# Editing a minibinder against NusB

The target was transcription antitermination protein NusB from Rickettsia massiliae.

Target sequence: MSSNKINKKSIARIAAVQAIYQNILQNNDDMDDIMQNVLSFYQNNNSITDLPENLKISLSISHFKMLVKSVFENINKLDEIIDNHLTNDKDPAHMPILLRALLRVSICELLFCPTTPAKVVINEYTDIANDMLNEHEIGFVNSVLDKIAKEHTRLI

Starting binder sequence: MRRLFFLMLWNIISNVDDMKRMLDEFGESRLAVVEDEEKREEIEELVEEMEEIVKEFETADEEERNELKNEFVDKMEEIWDIVR

Predicted complex (target, then binder):
């Protein structure tokens, strides 16, 4: 049933990417403030997505909070992984904020959420990338996640 | 889900610096991959319009700011539609 309905974890992943985007954009490290702002949007903003025109949206609050908290706890490691996948001629400081936010969340779920199968993580974040990023960035996300999934499996 | 993401971006914007950073990141990322000259010109016009919105935002009151945020996010979505 979950595959043919609004997936609360899929929405939580989108919301987590948006939270990390806000963290980077505003240079705001107040995780609780960011999470409250995002959750408040859903709780008070059924009116923004307002009508039941396929937009009855709810998110898994627990999955959202877990993702955001895990990213904040591991930011330096996540950024190191991200930056190590860039070619030598790319400046990490010039990575688009949305791409970095998506990579932080997706790599974090891949590495630190053992109950989410790697194939699910890759598919979910590729779908999100399809909605938010250009084709080169989508390819990069998929390549990075595939490589990490292979390396993680071999290390176990 | 794309429309929801742009509405969340709307909610994030709290000052003119937020708008400026979004415009710089979003405009640069989308122009860099567009080779069609007509599409590039359309995006450049939208970016110029968004730059004017940013200028107006600096002196706008709260009600005007909400309208400017609506326009800003709508133009971000227009750029995305051109690129896809």
């Amino acid at each position: 049933m979950s595959s043919n309905k609004i997936n609360k974890k899929s929405i939580a992943r989108i919301a987590a990417v948006q939270a990390i985007y806000q963290n980077i954009l505003q240079n705001n490290d107040d995780m609780d403030d960011i999470m409250q702002n995002v959750l408040s949007f859903y709780q008070n903003n059924n009116s923004i997505t307002d009508l039941p025109e396929n937009l009855k949206i709810s998110l898994s609050i627990s999955h959202f909070k877990m993702l955001v908290k895990s990213v904040f706890e591991n930011i330096n490691k996540l950024d190191e992984i991200i930056d190590n996948h860039l070619t030598n001629d790319k400046d990490p400081a010039h990575m688009p904020i949305l791409l970095r936010a998506l990579l932080r969340v997706s790599i974090c779920e891949l590495l630190f959420c053992p109950t989410t199968p790697a194939k699910v993580v890759i598919n979910e974040y590729t779908d999100i990338a399809n909605d938010m990023l250009n084709e080169h960035e989508i390819g990069f996300v998929n390549s990075v996640l595939d490589k990490i999934a292979k390396e993680h499996t071999r290390l176990i | 889900m794309r429309r929801l993401f742009f509405l969340m971006l709307w909610n994030i914007i709290s000052n003119v610096d937020d708008m400026k950073r979004m415009l710089d990141e979003f405009g640069e990322s989308r122009l860099a991959v567009v080779e069609d000259e007509e599409k590039r010109e359309e995006i450049e016009e939208l970016v110029e319009e968004m730059e004017e919105i940013v200028k107006e935002f600096e002196t706008a009151d709260e009600e005007e700011r909400n309208e400017l945020k609506n326009e800003f996010v709508d133009k971000m979505e227009e750029i995305w539609d051109i690129v896809r």

Every structure and outcome here reflects how a prediction model saw the interface, and none was measured in a lab.

## Mutant 1

The edits p.Phe5Val, p.Met8His and p.Leu9Asn changed helix 1 of the starting binder. On the target, Phe5 had touched Leu98 and Met132, Met8 had met Gln18 and Phe41, and Leu9 had rested against Tyr21.

The mutant ranked worse and was dropped. The binder shifted, bringing Val5 to target Tyr42, His8 to Phe41 and Asp50, and Asn9 into a hydrogen bond with Gln18. Making this hydrophobic face smaller and more polar probably spoiled its fit.

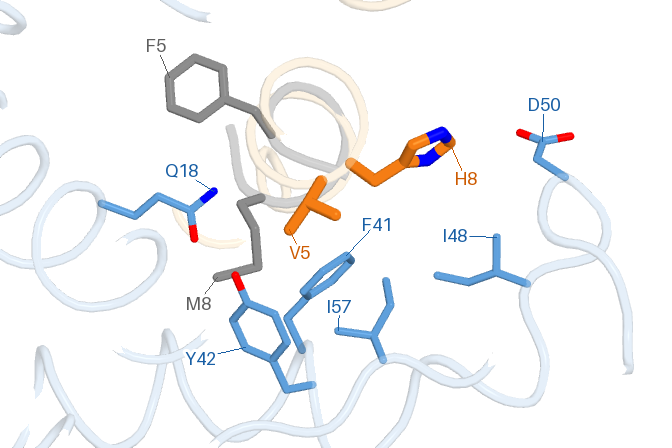
Edits p.Met8His and p.Phe5Val near target Gln18, Phe41 and Tyr42, with the old binder overlaid on the new pose, old side chains gray, new ones orange and target residues blue. In every panel, a dashed line is a polar contact in that particular model; the text goes by what most predictions agree on, which may be fewer bonds.

## Mutant 2

Here p.Leu4Tyr, p.Val33Tyr and p.Trp80Val altered helices 1, 2 and 4, respectively. Leu4 had lain against target Phe41 and Tyr42, Val33 against Asn134, and Trp80 against Met132 and Leu133.

A slightly weaker binder was predicted, so the starting design remained the current lead. Tyr4 moved to target Thr49 and Ile57, Tyr33 added His136, and Val80 made no lasting contact, perhaps being too short to reach.

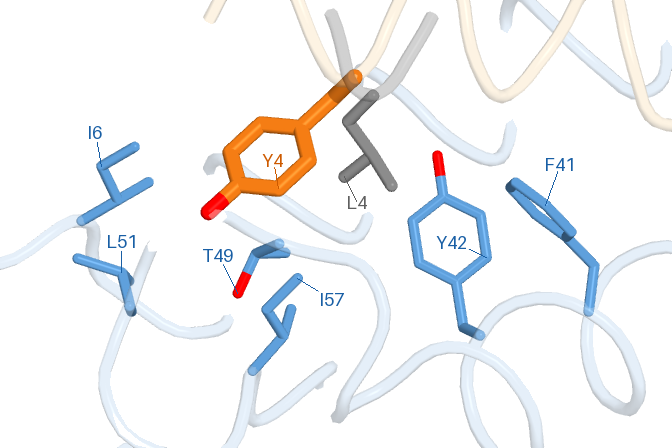
The p.Leu4Tyr edit among target Phe41, Tyr42, Thr49 and Ile57.

## Mutant 3

This mutant combined p.Phe5Met, p.Leu7Ser and p.Trp80Lys. Both aromatic residues had touched target Met132, while Leu7 on helix 1 had covered target Phe41, Ile48 and Thr49.

The set was predicted to be deleterious and was discarded. Met5 reached target Ile14, Asp131 and Met132, and Lys80 hydrogen-bonded to the backbone of Asn130 and Asp131, but Ser7 only grazed Phe41 and Leu51. Lost leucine packing was a plausible cost, though it was not isolated.

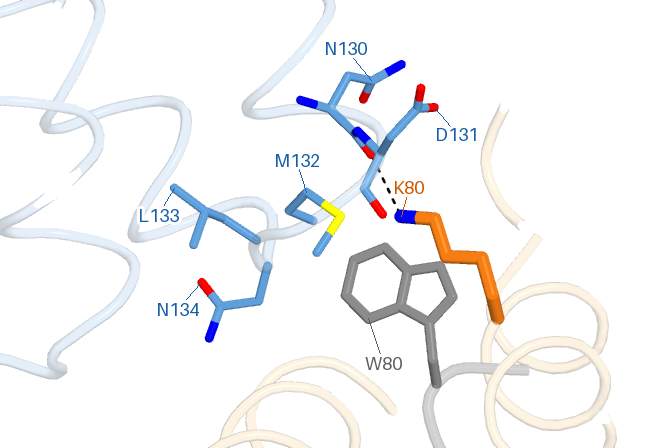
The p.Trp80Lys edit beside target residues Asn130 to Asn134.

## Mutant 4

The pair p.Phe5Met and p.Trp80Phe replaced binder residues that shared target Met132 and also touched Leu98 and Leu133, respectively.

It was predicted to be neutral, and the current lead stood. Both new side chains still met target Met132, suggesting that other sizeable hydrophobic residues could cover it.

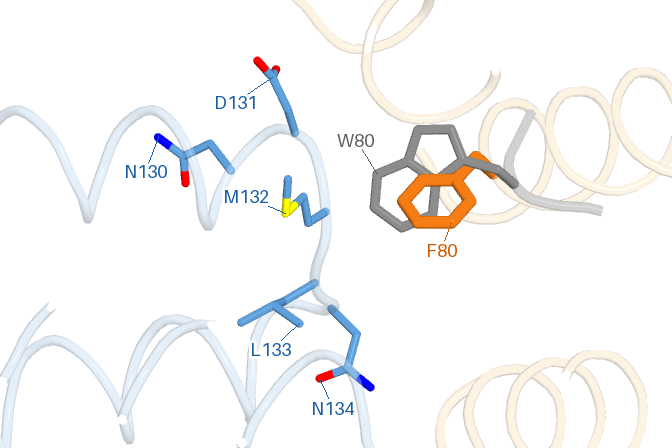
The p.Trp80Phe edit with target Asp131, Met132 and Leu133.

## Mutant 5

Next came p.Ile12His on helix 1 and p.Glu25Met on helix 2. Ile12 had nestled against target Tyr21 and Gln22, its backbone hydrogen-bonded to Gln26. Glu25 had touched target Pro96 and Ile97, hydrogen-bonding to the latter's backbone.

The mutant ranked far worse and was rejected. It could not be placed reliably on the target, so no new contacts could be read. Either a polar ring at a packing position or loss of the carboxylate could have been responsible.

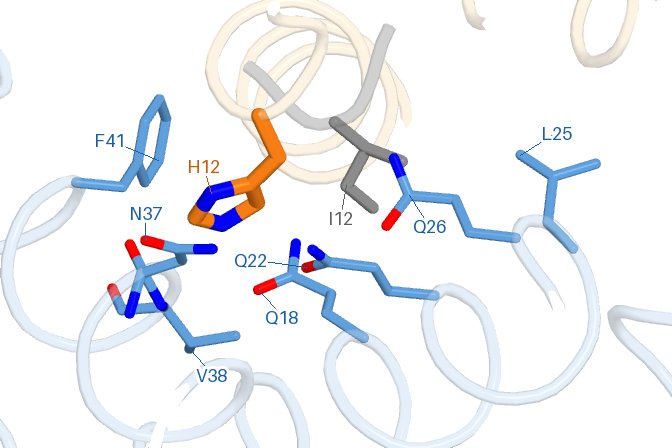
The p.Ile12His edit with target Gln18, Gln22 and Gln26.

## Mutant 6

The edits p.Leu4Tyr and p.Met8Gln lay one turn apart on helix 1. Both old residues had contacted target Phe41, with Leu4 also touching Tyr42 and Met8 touching Gln18.

The ranking hardly moved, and neither edit was kept. Tyr4 found target Leu51, Pro52 and Leu55, with a hydrogen bond to the Pro52 backbone. Gln8 lay against target Gln18, Val38 and Phe41, probably because its flexible chain could occupy much the same space as methionine.

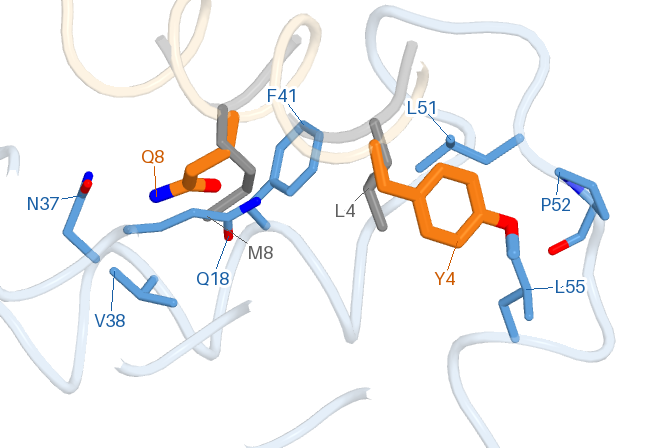
Edits p.Leu4Tyr and p.Met8Gln near target Gln18, Phe41, Leu51 and Pro52.

## Mutant 7

This mutant paired p.Met22Phe with p.Trp80Arg. Met22 on helix 2 had leaned on target Tyr21 and Leu25, and Trp80 on Met132 and Leu133.

Predicted binding was about the same, leaving the current lead in place. Phe22 retained target Tyr21, while Arg80 hydrogen-bonded to the Asn130 backbone. A new salt bridge from binder Arg2 to target Asp131 may have helped offset lost packing.

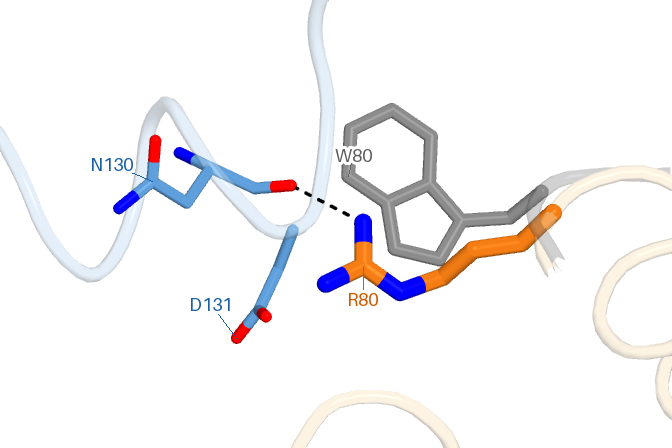
The p.Trp80Arg edit near target Asn130 and Asp131, with the old binder overlaid on the new pose.

## Mutant 8

Here p.Leu4His accompanied p.Asp18Arg. Leu4 had touched target Phe41 and Tyr42, while Asp18 on helix 2 had contacted Leu25 and hydrogen-bonded to Gln26.

The pair was predicted to destabilize the complex greatly and was abandoned. No dependable binding arrangement emerged. Swapping a short acid for a long basic residue was a plausible cause, but the histidine could also have contributed.

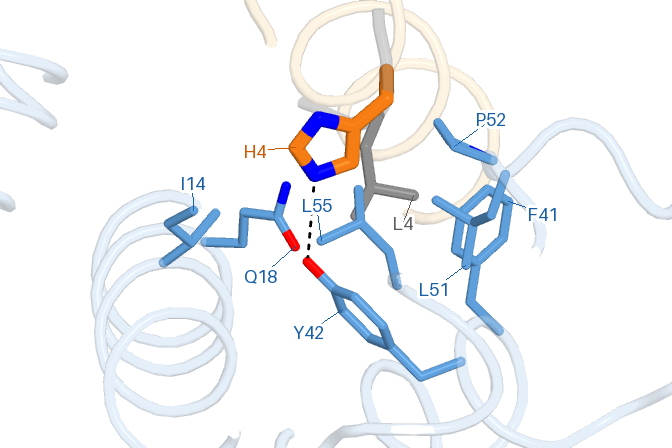
The p.Leu4His edit with target Phe41, Tyr42 and Leu51.

## Mutant 9

The edits were p.Asn11Ile, p.Asp18Asn and p.Met22Phe. Asn11 on helix 1 had hydrogen-bonded to target Asn37 and touched Phe41, while Asp18 and Met22 had together covered target Tyr21, Leu25 and Gln26.

This was expected to be a weaker binder and was not retained. In a shifted pose, Ile11 faced target Gln18, Tyr21 and Gln22, Asn18 preserved the aspartate's contacts, and Phe22 only brushed Tyr21 and Leu25. The new hydrophobic residue at position 11 may have favored a different seating of the helix.

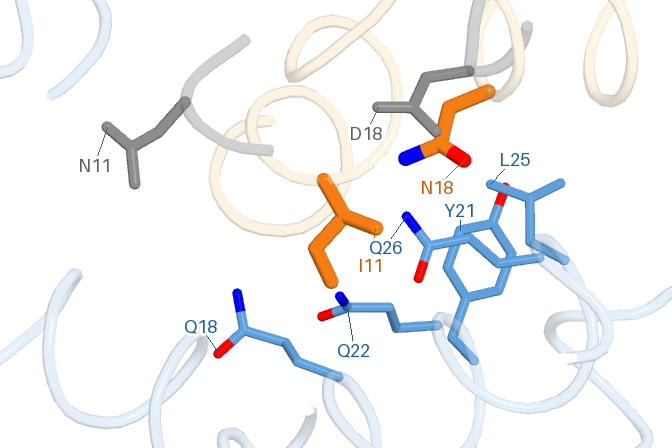
Edits p.Asn11Ile and p.Asp18Asn near target Tyr21, Gln22 and Gln26, with the old binder overlaid on the new pose.

## Mutant 10

This time p.Asp18Asn came with p.Phe5Thr. Asp18 had engaged target Leu25 and Gln26, and Phe5 had sat against Leu98 and Met132.

The combination ranked worse and was set aside. The binder moved, with Thr5 hydrogen-bonding to the backbone of target Asp131 and Asn18 still bonded to Gln26. As with valine, a small residue at position 5 probably left hydrophobic surface uncovered, although losing the charge at position 18 may also have mattered.

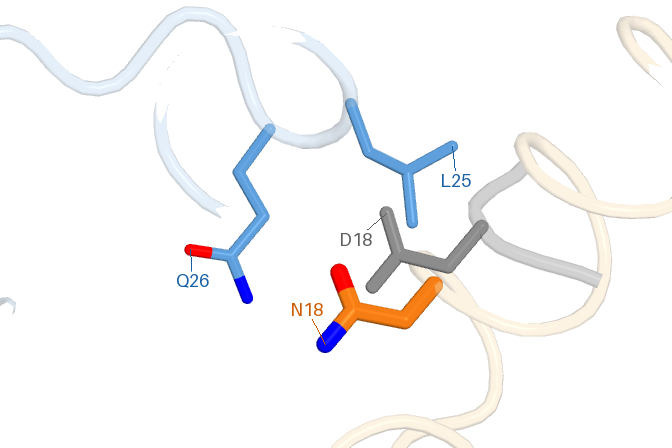
The p.Asp18Asn edit beside target Leu25 and Gln26.

## Mutant 11

The edits p.Gly27Ala, p.Asn70Thr and p.Trp80Phe came together. Gly27 on helix 2 and Asn70 on helix 4 had no persistent target contacts, whereas Trp80 had touched target Met132 and Leu133.

The mutant ranked slightly better and became the current lead. Ala27 and Thr70 stayed off the interface, Phe80 met target Asp131, and the backbone of binder Ser29 gained a hydrogen bond to target Asn134. The contacts did not clearly explain the gain; alanine may have steadied the helix, as it often does in place of glycine.

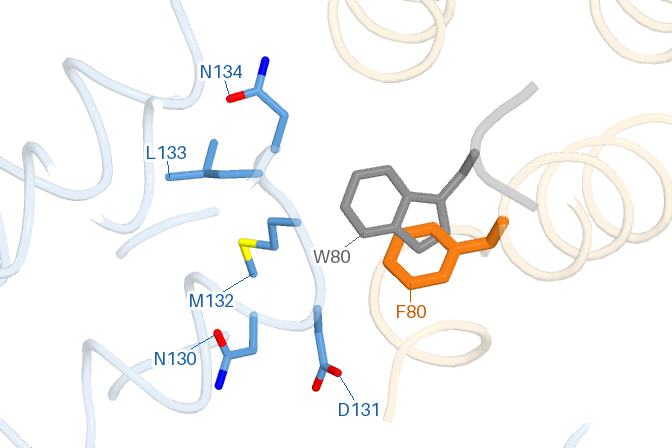
The p.Trp80Phe edit alongside target Asp131, Met132 and Asn134.

## Mutant 12

On helix 2 of the current lead, p.Glu25Asp was paired with p.Glu28Leu. Glu25 had touched target Pro96 and Ile97 and hydrogen-bonded to the backbone of Ile97 and Leu98. Glu28 had no regular partner.

The pair was predicted to be beneficial, and both edits were carried forward. Asp25 kept the packing and the bond to target Ile97, while Leu28 merely skimmed His94. Binder Asp18 and Met22 regained packing with target Gln26 and Leu25, respectively, so the shorter acid may have let the helix settle better, though its effect was not isolated.

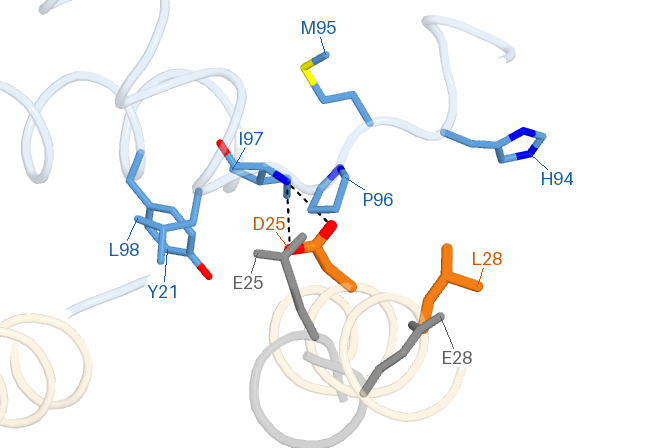
Edits p.Glu25Asp and p.Glu28Leu near target His94, Pro96 and Ile97.

## Mutant 13

Next were p.Phe5Met and p.Arg30Met. Phe5 had rested on target Leu98 and Met132, and Arg30 on helix 2 had formed a salt bridge with target Glu137.

Expected to be a stronger binder, this mutant became the current lead. Met5 fitted among target Ile14, Ile128, Asp131 and Met132, Met30 lay against Asn134, and binder Ser29 hydrogen-bonded to Asn134 and Glu137. Flexible methionine seemed to suit the hydrophobic patch, but mutants 3 and 4 had carried p.Phe5Met without gain, so the benefit may have depended on Met30 or the edits already adopted.

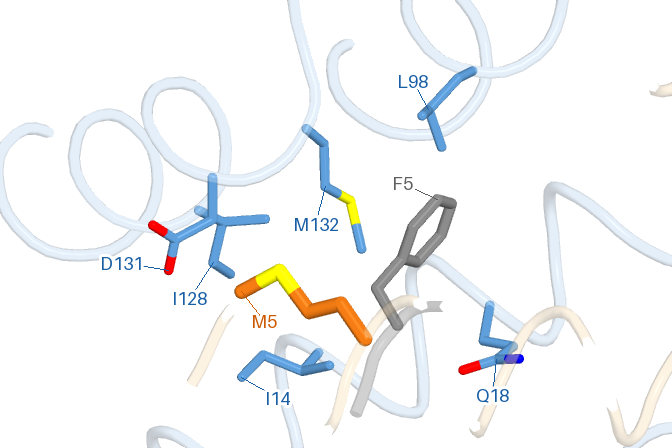
The p.Phe5Met edit among target Ile14, Ile128, Asp131 and Met132.

## Mutant 14

This mutant carried p.Trp10Met and p.Phe80Lys. Trp10 on helix 1 had made no consistent contact, while Phe80 in the current lead had covered target Asp131, Met132 and Leu133.

The predicted effect was neutral, and neither edit was adopted. Met10 reached target Ile48, and Lys80 hydrogen-bonded to the backbone of Asn130 and Leu133. As with arginine, bonds to backbone carbonyls apparently could substitute for aromatic packing here.

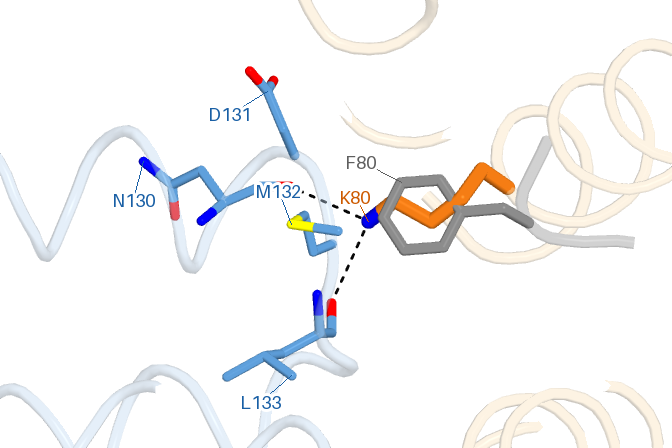
The p.Phe80Lys edit beside target residues Asn130 to Leu133.

## Mutant 15

The edits p.Asp25Phe and p.Ser29Arg changed adjacent turns of helix 2. Asp25 had engaged target Pro96 and the Ile97 backbone, and Ser29 had hydrogen-bonded to Asn134 and Glu137.

A far weaker binder was predicted, and the current lead stayed. The binder's placement was too uncertain to assign contacts. Bulky replacements for two small hydrogen-bonding residues probably crowded the interface.

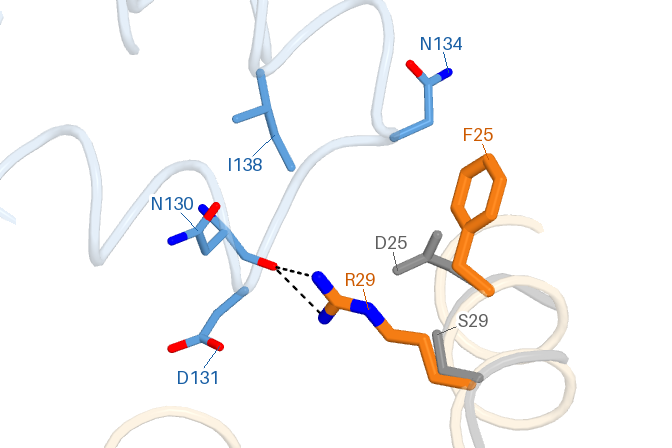
Edits p.Ser29Arg and p.Asp25Phe with target Asn130, Asp131, Asn134 and Ile138, the old binder overlaid on the new pose.

## Mutant 16

Here p.Met8Phe joined p.Arg21Lys and p.Met22Leu. Met8 had sat among target Ile14, Gln18, Phe41 and Tyr42. On helix 2, Arg21 had hydrogen-bonded to the backbone of target Leu25, and Met22 had touched target Tyr21 and Leu25.

The set was predicted to be strongly deleterious and was dropped. The pose changed, with Phe8 against target Val17, Gln18, Leu98 and Met132. Lys21 kept the arginine's contacts, but Leu22 scarcely reached the target. The rigid ring may have failed to fit where flexible methionine and glutamine had.

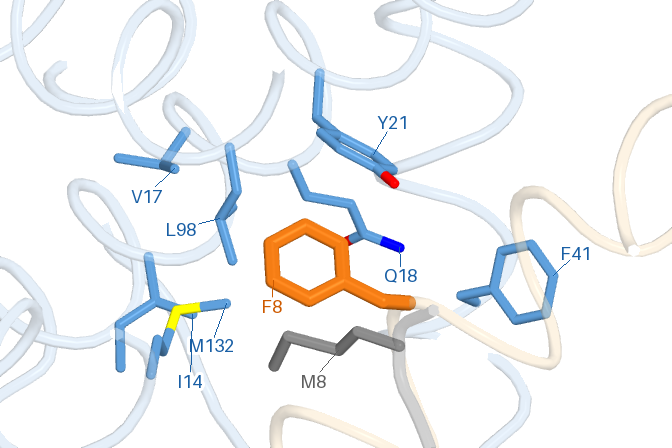
The p.Met8Phe edit among target Val17, Gln18, Leu98 and Met132.

## Mutant 17

The neighboring edits p.Asn11Phe and p.Ile12Gln altered helix 1. Asn11 had touched target Phe41, and Ile12 had contacted Gln18, Tyr21 and Gln22, its backbone bonded to Gln26.

They were predicted to destabilize the complex and were not kept. Phe11 spread over target Phe41, Ile48 and Leu51, while Gln12 lost Tyr21 and its backbone bond switched to Gln22. As in mutant 9, a hydrophobic residue at position 11 may have disturbed nearby packing.

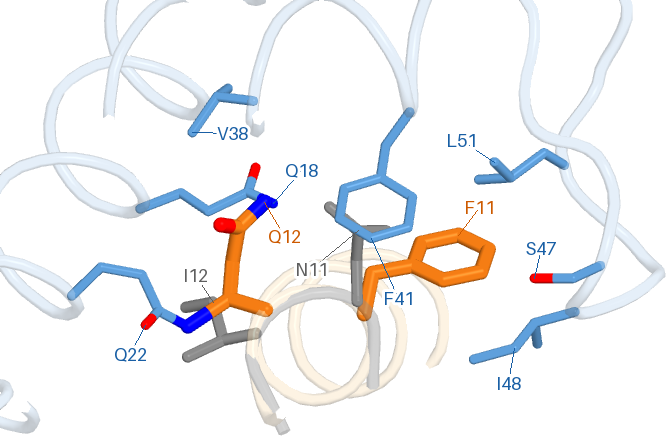
Edits p.Ile12Gln and p.Asn11Phe near target Gln22, Phe41, Ile48 and Leu51.

## Mutant 18

This mutant combined p.Arg2Asn, p.Ile12Gln and p.Ser14Gln. Arg2 on helix 1 had only grazed target Asp131, and Ser14 in a loop had brushed Gln26. Ile12 had lain against target Gln18, Tyr21 and Gln22.

It ranked level with the current lead, which was retained. Asn2 touched target Asp131, Gln14 stayed peripheral, and Gln12 hydrogen-bonded to the backbone of target Gln18 while keeping its own backbone bond to Gln26. Glutamine thus seemed tolerable here, pointing toward Phe11 as the trouble in mutant 17.

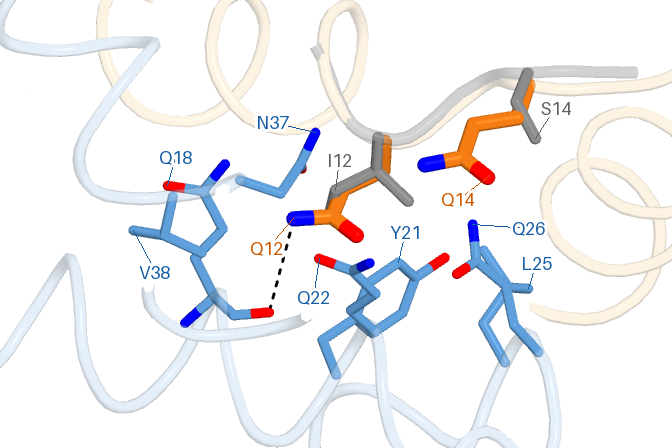
Edits p.Ile12Gln and p.Ser14Gln near target Gln18, Gln22 and Gln26.

## Mutant 19

The edits were p.Met5Leu, p.Arg21Lys and p.Leu23Ile. Met5 had contacted target Ile14, Ile128, Asp131 and Met132, Arg21 had engaged target Leu25, and Leu23 on helix 2 had no stable target partner.

The mutant ranked worse and was discarded. Leu5 lacked the contact with target Ile128, Lys21 preserved the arginine's contacts, and Ile23 remained off the interface. Leucine's shorter reach was one possible cause, but so were a β-branched residue in the helix and Lys21, which mutant 16 had shared.

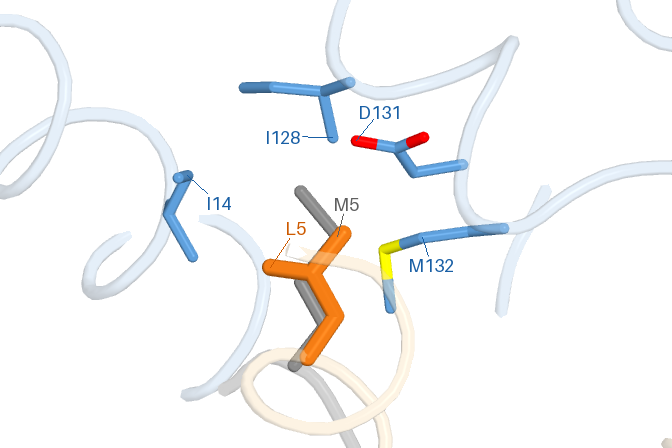
The p.Met5Leu edit among target Ile14, Ile128, Asp131 and Met132.

## What the predictions favored

The best design was mutant 13, which ranked far better than the start and carried p.Phe5Met, p.Glu25Asp, p.Gly27Ala, p.Glu28Leu, p.Arg30Met, p.Asn70Thr and p.Trp80Phe. Its interface was predicted with confidence.

Final binder sequence: MRRLMFLMLWNIISNVDDMKRMLDDFALSMLAVVEDEEKREEIEELVEEMEEIVKEFETADEEERNELKTEFVDKMEEIFDIVR

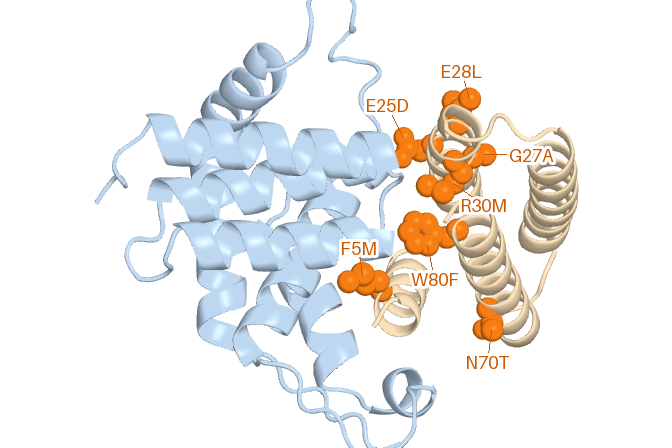
The whole final complex, with the target pale blue, the binder pale orange and side chains that differ from the start as orange spheres.

Because edits always came in groups, preferences at single positions remained inferences. On binder helix 1, the predictions favored a largely hydrophobic face: Met5 reaching target Ile14, Ile128 and Met132, a flexible residue at position 8 between target Gln18 and Phe41, and Leu9 and Ile12 against target Tyr21. Glutamine appeared tolerable at 8 or 12, and position 11 fared best as asparagine.

On helix 2, they favored compact hydrogen-bonding residues: Asp18 for target Gln26, Asp25 for the Ile97 backbone, and Ser29 for Asn134 and Glu137. Binder Arg21 and Met22 covered target Leu25, and Met30 and Val33 covered target Asn134. Position 80 on helix 4 was more forgiving, accepting an aromatic ring or a long basic side chain.

The predictions argued against combinations that shrank binder positions 5 or 7, put rings at 8 or 12, made 11 hydrophobic, removed the acid at 18 or 25, or added bulk at 29.